The starting design was a 120-residue nanobody (VHH) modelled against a putative MarR family transcriptional regulator from Actinomycetes. All structures and binding effects described here were computed, and none was measured.

Target: MEPDLRLDSQVCFALYSAARAAQSAYRPLLAELDLTYPQWLVLLALWEEDGLTVGALGERLHLDSGTLSPLLRRMETRGVLTRQRAETDARTVTLHLTPEGRDLRGRAGDVQRCLVPLVDLDADEAATLRDLAHRLVASTERRTLTGRNGESE

Starting nanobody, numbered sequentially: EVQLVESGGGLVQPGGSLRLSCAASGFKDPILEMSWVRQAPGKGLEWIGRIGFLGSTKYNPSLKSLVTISRDNSKNTLYLQMNSLRAEDTATYYCATLTLTGGFRFSEYWGQGTTVTVSS

Here is the predicted structure of the unmutated complex.
């Protein structure tokens, strides 16, 4: 099979470009909230389910603890969440929204209202793209060199 | 058709106050950021400050105590309140916007400006 090395044929470049474009669009809005995009994803997860363990959050976001720890420390210093030891297991750390972190959820609607009209995909196309992207992420998590997922090749 | 129209300029005495407005019309996409910039005669552009879609503001530190920027998203209108005006505040005051359009592209628009003259 002859490899196709043209830039416009690279699926991974298309994904890279789309992700960067979306994050660039979020950046000015999130900066008004004093948030980065990864911090925004943490809040989305906690708004859905407060009290997640760091491990569970890492699974939800496809991030290892080395990436999460400094991110969560900054968010705690920022005052939007706290880290607590679980009452039943002092080795388990859970994440809890502060009142300020919960109140930011009210601003999430404004961020969405600004950005959703700019997505030029219908519902079926958006769902297909999401599902294909999730499938690609799942295949890369099986490699020991790509993270701390504990899987071997 | 996109338009930015500044108003509220004119002649004012030193020590006075003035409120400028910028009405934005014809925008189909959200306006992410609205800014005030001024240009004194024979001088370059001087940034005054900006306000984001969510209401956050940032100001030129040298002007921070003298100006207040606000916006009304329901009217797409930007305001600049200026106090304790001095002769050096004589300038043309411009409104500028930053929008995000389809395909996540940024576009910048400017108004024609309104002139403020501070003189006794």
């Amino acid at each position: 099979m002859e490899p196709d090395l043209r830039l416009d044929s690279q699926v991974c470049f298309a994904l890279y470009s789309a992700a960067r474009a979306a994050q660039s669009a979020y950046r000015p809005l999130l900066a008004e909230l004093d948030l980065t995009y990864p911090q925004w994803l943490v809040l989305l997860a906690l708004w859905e389910e407060d009290g997640l363990t760091v491990g569970a959050l890492g699974e939800r976001l496809h991030l290892d603890s080395g990436t999460l720890s400094p991110l969560l420390r900054r968010m705690e210093t920022r005052g939007v969440l706290t880290r607590q030891r679980a009452e039943t297991d002092a080795r388990t750390v859970t994440l809890h929204l502060t009142p300020e972190g919960r109140d930011l959820r009210g601003r999430a609607g404004d961020v969405q209202r600004c950005l959703v009209p700019l997505v030029d995909l219908d519902a079926d196309e958006a769902a297909t793209l999401r599902d294909l992207a999730h499938r690609l992420v799942a295949s890369t998590e099986r490699r020991t060199l790509t993270g701390r997922n504990g899987e071997s090749e | 058709e996109v338009q930015l129209v500044e108003s509220g300029g004119g002649l004012v005495q030193p020590g006075g106050s003035l409120r400028l407005s910028c009405a934005a019309s014809g925008f189909k996409d959200p306006i992410l950021e609205m800014s005030w910039v001024r240009q004194a005669p024979g001088k370059g552009l001087e940034w005054i400050g900006r306000i984001g879609f969510l209401g956050s503001t940032k100001y030129n530190p040298s002007l921070k105590s003298l100006v207040t920027i606000s916006r009304d998203n329901s009217k797409n209108t930007l305001y600049l309140q200026m106090n304790s005006l001095r002769a050096e505040d004589t300038a043309t005051y411009y409104c500028a916007t930053l929008t995000l359009t389809g395909g996540f592209r940024f576009s910048e628009y400017w108004g024609q400006g309104t002139t403020v003259t501070v003189s006794s």

The nanobody sat on a largely helical, hydrophobic surface. In CDR1, D29, P30 and L32 rested on target L118, C114 and L29, respectively. CDR2 gathered around target E32, hydrogen bonding to it through the backbone of F53, L54, G55 and S56. In CDR3, L100 and F104 covered a patch around target A25 and L118. This design was the first template, and a mutant replaced the template only when predicted to bind better.

## G52S in CDR2

Binder G52, which only grazed target E32, became serine. Against the target, the mutant was predicted to perform worse than the template. It gave no reliable pose, but a plausible reading is that the loop around E32 needs glycine's small size or backbone freedom.

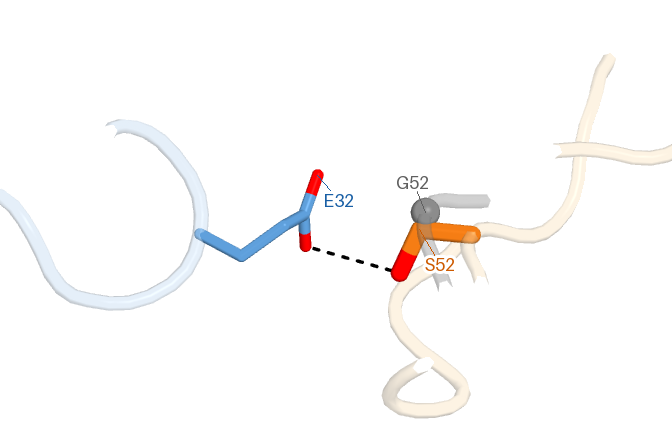
G52S beside target E32, with the old side chain gray, the new one orange and target residues blue. Only one of the repeated predictions is pictured each time, with dashes for its possible hydrogen bonds; a bond that most other predictions lack is treated as absent in the text.

## L54N in CDR2

Binder L54 lay against target L29, E32, L33 and D110, with backbone hydrogen bonds to E32 and R107. Asparagine was examined here, and predicted binding was greatly diminished. The mutant could not be placed with confidence. Asparagine is close to leucine in size but polar, so it probably suited the target's leucines poorly.

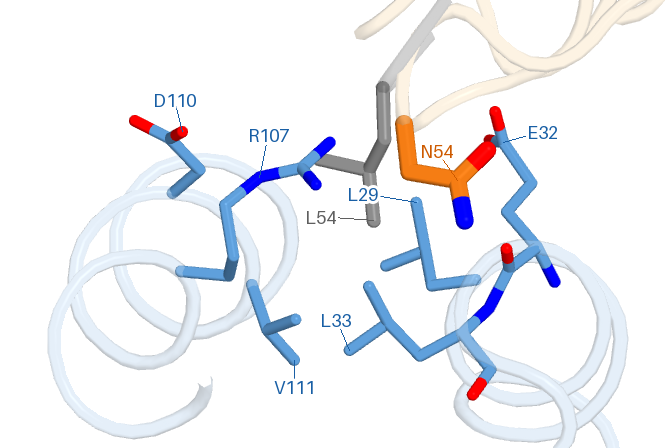
L54N laid onto the template's pose, with target L29, E32, L33, R107, D110 and V111.

## L54Y in CDR2

The same leucine, next to target L29 and L33, was changed to tyrosine. With this substitution, recognition of the target was expected to deteriorate. The pose was uncertain. Tyrosine's ring may have retained some hydrophobic contact, making the penalty smaller than for asparagine, while its hydroxyl was perhaps hard to accommodate.

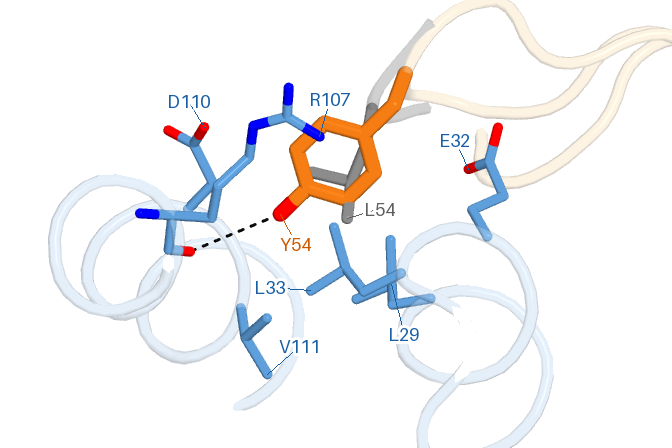
L54Y among target L29, E32, L33, R107, D110 and V111.

## F53H in CDR2

Histidine replaced binder F53, which contacted target L29 and C114 and bonded to E32 through its backbone. Versus the template, the mutant was predicted to be about as good a binder. H53 kept those contacts, while binder P30 gained target L118 and binder L54 lost target L29. A smaller, more polar ring apparently sufficed, but F53 was retained.

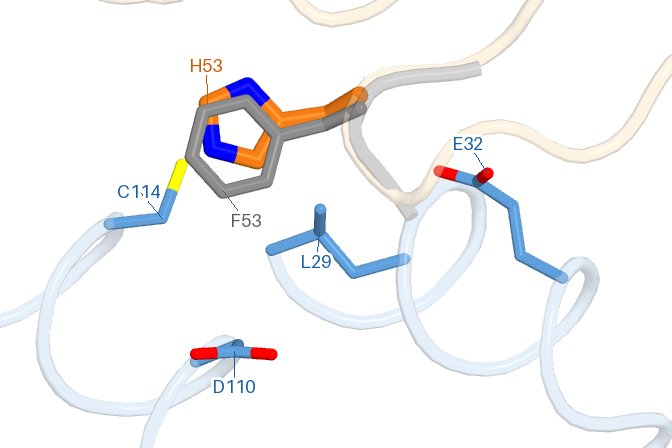
F53H with target L29, E32, D110 and C114.

## S56D/G103R in CDR2 and CDR3

This pair changed binder S56, which touched and hydrogen bonded to target E32, and binder G103, which brushed target L118. The mutant performed worse than the template in the prediction, and no dependable pose emerged. Aspartate could have repelled E32, or arginine could have crowded CDR3; their effects were not separated.

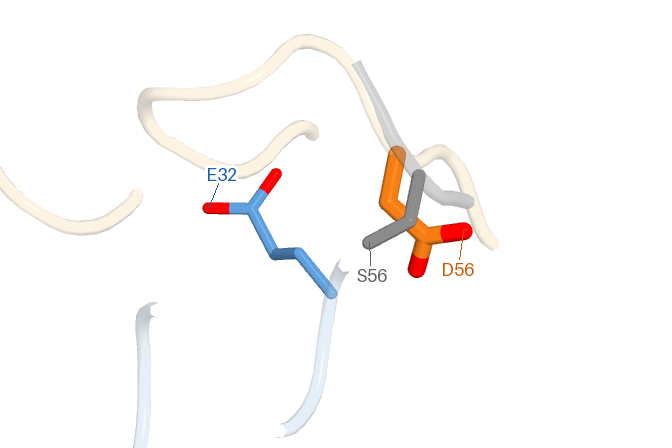
The S56D substitution beside target E32.

## S56N/T101I in CDR2 and CDR3

Binder S56, a partner of target E32, became asparagine, while binder T101, in marginal contact with target L118, became isoleucine. Computed binding was diminished by the pair. Without a trustworthy pose, contacts could not explain the loss or assign it to either substitution.

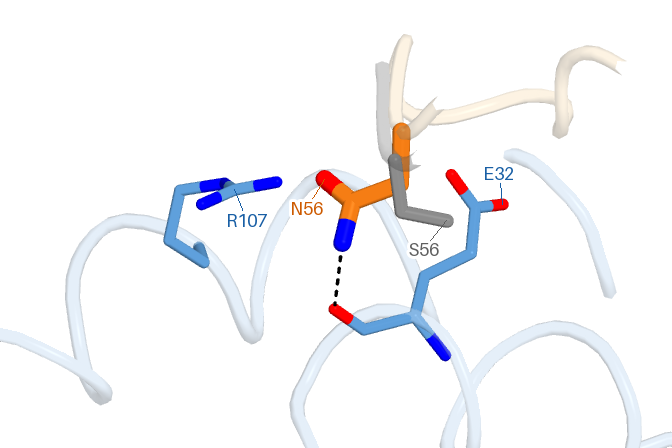
The S56N substitution with target E32 and R107.

## G102R in CDR3

Binder G102 scarcely reached target L118. With arginine in its place, recognition was predicted to improve, and the mutant became the template. R102 formed a salt bridge with target D120, hydrogen bonded to the backbone of P117 and lay along L118 and D120.

Target L118 also gained a backbone-to-backbone hydrogen bond with binder G103 and contact with binder P30, although binder L54 let go of target R107 and D110. The long, positive side chain probably helped by tying CDR3 to an acidic loop residue beside the hydrophobic patch.

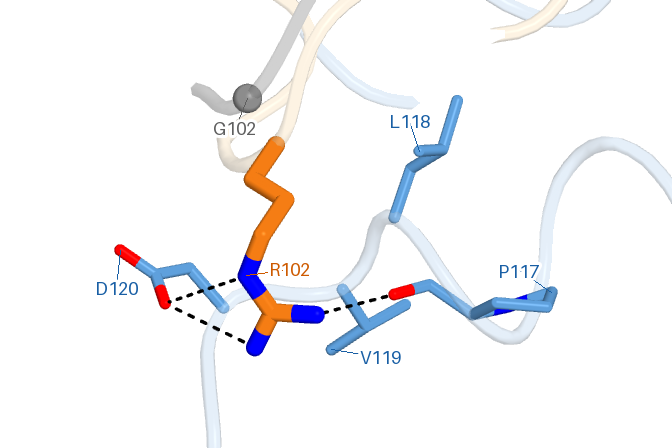
G102R with target P117, L118, V119 and D120.

## S56T/S107R in CDR2 and CDR3

Of the two binder serines changed here, S56 hydrogen bonded to target E32, and S107 had no consistent target contact. Versus the template, the mutant was predicted to be the stronger binder, so both substitutions were carried forward. T56 kept serine's interactions, and binder R107 found no steady partner. The contacts therefore did not explain the gain, and neither substitution could be credited alone.

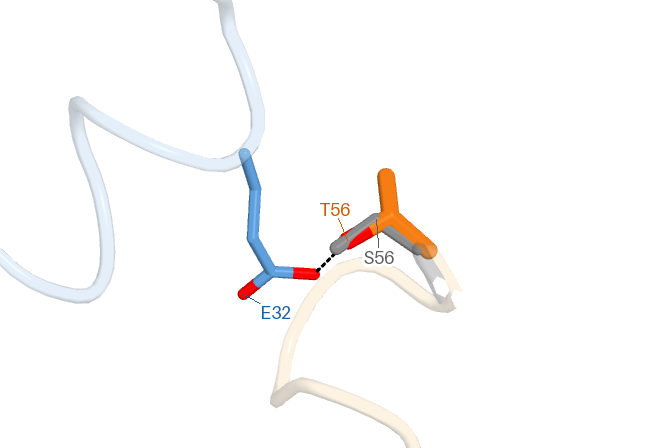
The S56T substitution beside target E32.

## D29I/G52T in CDR1 and CDR2

Binder D29, now only skimming target L118, became isoleucine, and binder G52, at the edge of target E32, became threonine. The mutant was predicted to perform far worse than the template and had no reliable pose. A branched residue at 52 may have disturbed CDR2, consistent with G52S, but D29I could also have contributed.

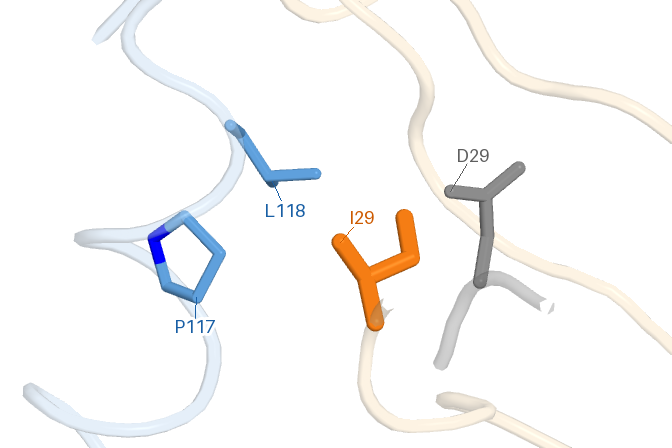
The D29I substitution near target P117 and L118.

## R102Y in CDR3

Tyrosine was examined in place of binder R102, which engaged target P117, L118 and D120. Modelled binding was sharply diminished. Y102 still leaned on L118 and D120, but the salt bridge and the hydrogen bond to P117 were gone. Binder L54 regained its bond to target R107. Arginine's value thus seemed to lie in charge and hydrogen bonding more than bulk.

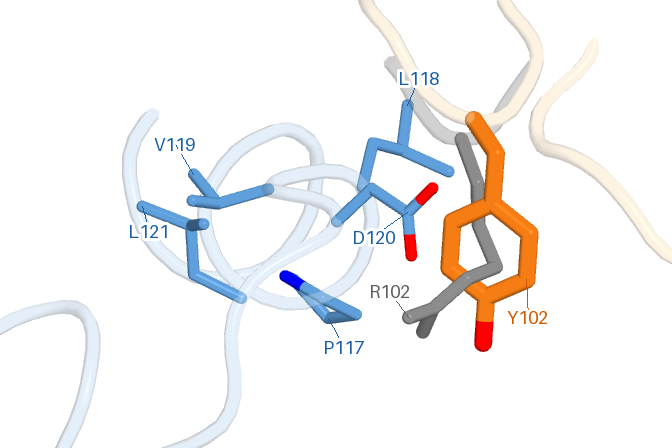
R102Y with target P117, L118, V119, D120 and L121.

## F106W in CDR3

Binder F106 rested on target S24 and P28. With tryptophan there, recognition was expected to deteriorate. W106 kept only P28, which binder L32 no longer reached, and binder F104 exchanged target V119 for A21. The larger ring probably shifted its neighbors on this part of the helix.

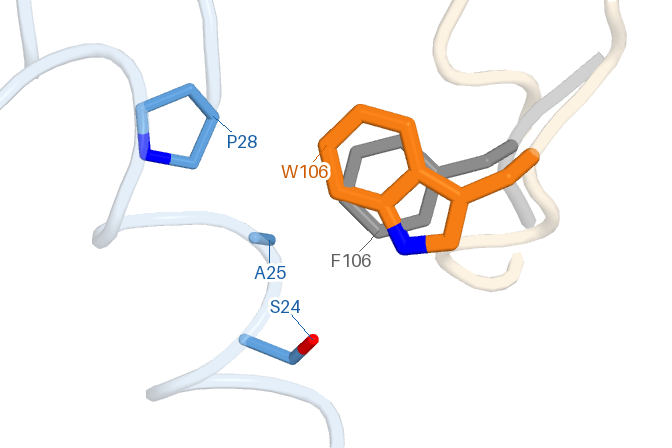
F106W with target S24, A25 and P28.

## G52N in CDR2

Asparagine replaced binder G52, which had little contact with target E32. Versus the template, the mutant was predicted to be much the weaker binder, and its pose was unresolved. All three mutants with a side chain here had fared worse, supporting the inference that space or backbone geometry calls for glycine.

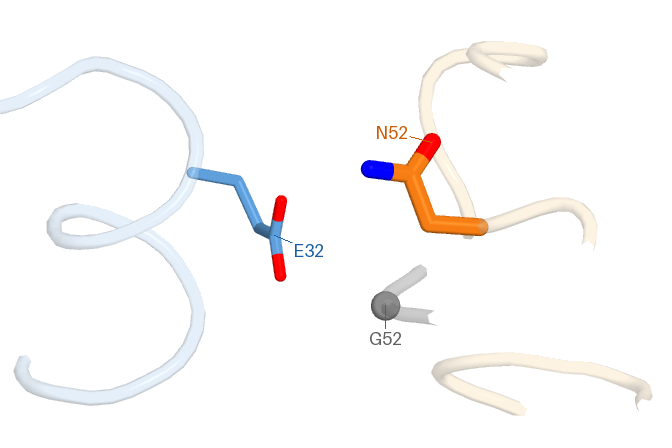
G52N beside target E32.

## L54F in CDR2

Binder L54, which in this template contacted target E32 and L33, became phenylalanine. The mutant was predicted to perform on par with the template, so leucine stayed. F54 kept those contacts and added target L29, R107, D110 and V111, while binder F104 reached target L115. The wider contact brought no evident benefit. Since a ring fitted, polarity seemed a likelier problem than size for the earlier substitutions here, though they were made on a different template.

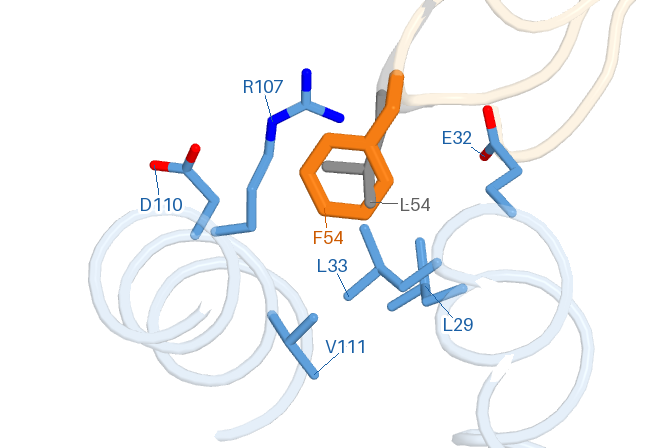
L54F among target L29, E32, L33, R107, D110 and V111.

## T56S/F106Y in CDR2 and CDR3

Binder T56, bonded to target E32, returned to serine, and binder F106, on target S24 and P28, became tyrosine. Predicted binding was diminished. S56 preserved the E32 interactions, but Y106 only grazed target S24, A25 and P28. Binder L32, L100 and F104 lost target P28, A25 and A22, respectively. The added hydroxyl may have loosened the packing, although an effect of T56S could not be excluded.

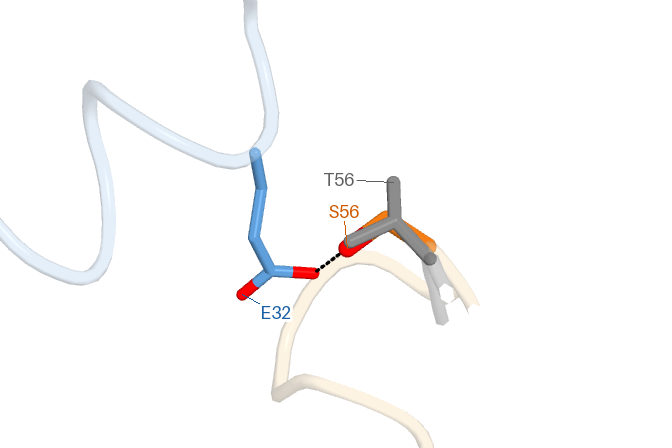
The T56S substitution beside target E32.

## G103D in CDR3

Binder G103 shared a backbone hydrogen bond with target L118. With aspartate substituted, recognition was predicted to deteriorate severely. D103 made no lasting target contact, binder F104 lost target A22 and V119 while gaining A21, and binder L32 lost target P28. New CDR2 contacts did not compensate. Glycine probably allowed the close backbone approach, and a negative charge may also have been unwelcome near target D120.

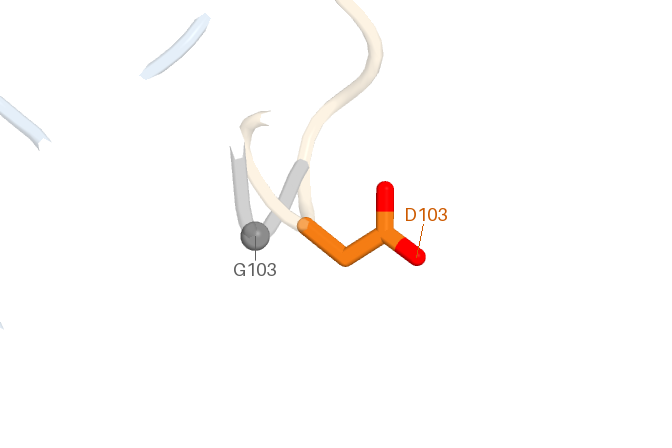
G103D with the template laid onto the mutant's pose, and no target residue near enough to be drawn.

## L32E in CDR1

Glutamate replaced binder L32, which nestled against target P28 and L29. Versus the template, the mutant was computed to be a far weaker binder. No convincing pose was found. The likely cost was burying a charge on a nonpolar surface, possibly with repulsion from the target's own E32.

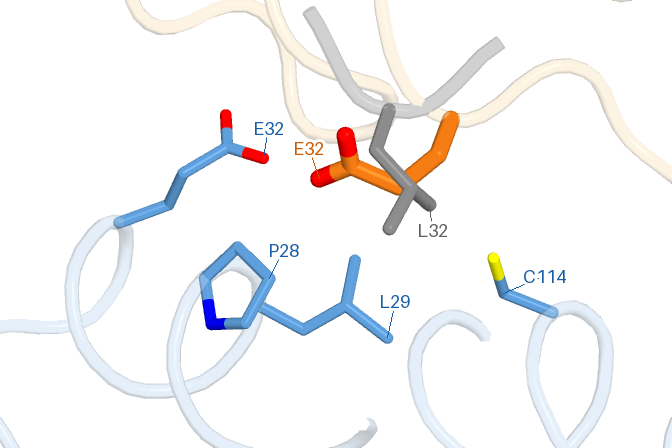
Binder L32E with target P28, L29, E32 and C114.

## L100W in CDR3

Binder L100, which bridged target A25 and L118, became tryptophan. The mutant was predicted to perform worse than the template. W100 contacted target S24 and A25 and hydrogen bonded to the S24 backbone, but its packing against L118 was lost, as was that of binder P30 and R102. The bulky ring apparently gave up more around L118 than it gained elsewhere.

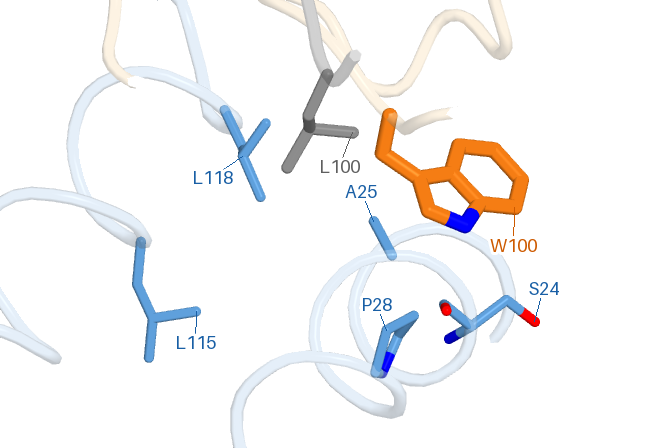
L100W with target S24, A25, P28, L115 and L118.

## E33Y in CDR1

Tyrosine was examined in place of binder E33, which had no stable contact with the target. Predicted binding was enhanced, and the substitution was kept. Y33 lay against target P28 and hydrogen bonded to its backbone. Aromatic rings pack well on proline, which probably helped, as may the removal of a negative charge near target E32.

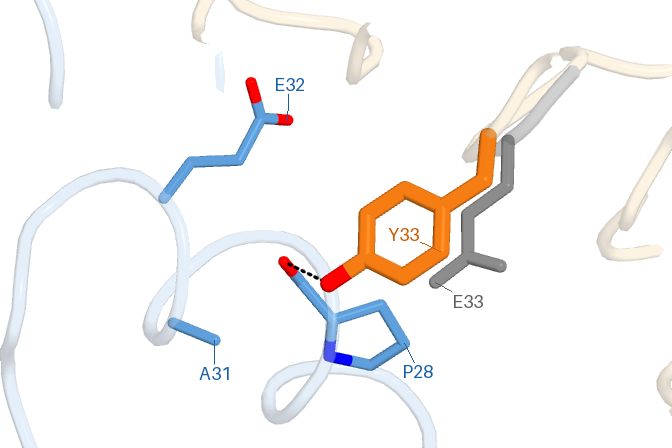
E33Y with target P28, A31 and E32.

## The resulting design

The best design overall was E33Y/S56T/G102R/S107R, predicted to bind far better than the start, with a confidently modelled interface.

Its sequence: EVQLVESGGGLVQPGGSLRLSCAASGFKDPILYMSWVRQAPGKGLEWIGRIGFLGTTKYNPSLKSLVTISRDNSKNTLYLQMNSLRAEDTATYYCATLTLTRGFRFREYWGQGTTVTVSS

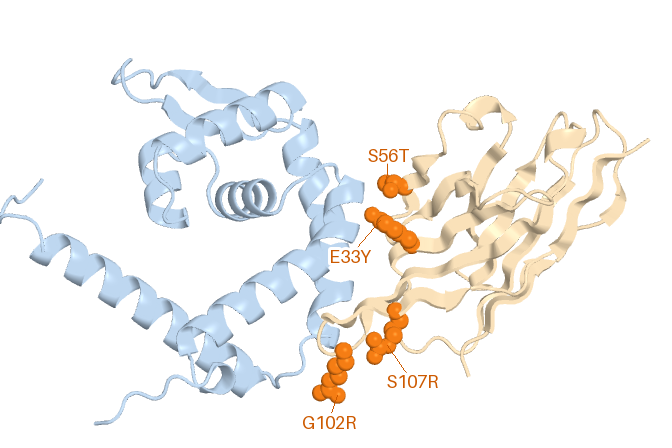
The whole final complex, with the target pale blue, the binder pale orange and side chains that differ from the start as orange spheres.

## What the predictions favored

The predictions favored a hydrophobic center flanked by polar anchors at target E32 and D120. At E32, the binder backbone from 53 to 56 supplied hydrogen bonds, joined by a small hydroxyl side chain at 56. This loop did best with glycine at 52, phenylalanine or histidine at 53, and leucine or phenylalanine at 54. At the other anchor, binder R102 supplied the salt bridge, and G103 brought its backbone to target L118.

Between them, the favored binder residues were leucine at 32 and 100, tyrosine at 33 and phenylalanine at 106, together covering target S24, A25, P28, L29 and L118. Binder P30 and F104 also carried the interface but were never varied, and binder T56 and R107 were supported only as a pair.

The predictions argued against replacing the binder's glycines at 52 and 103, placing a charge at 32 or a polar group at 54, giving up arginine at 102, or enlarging 100 or 106 to tryptophan.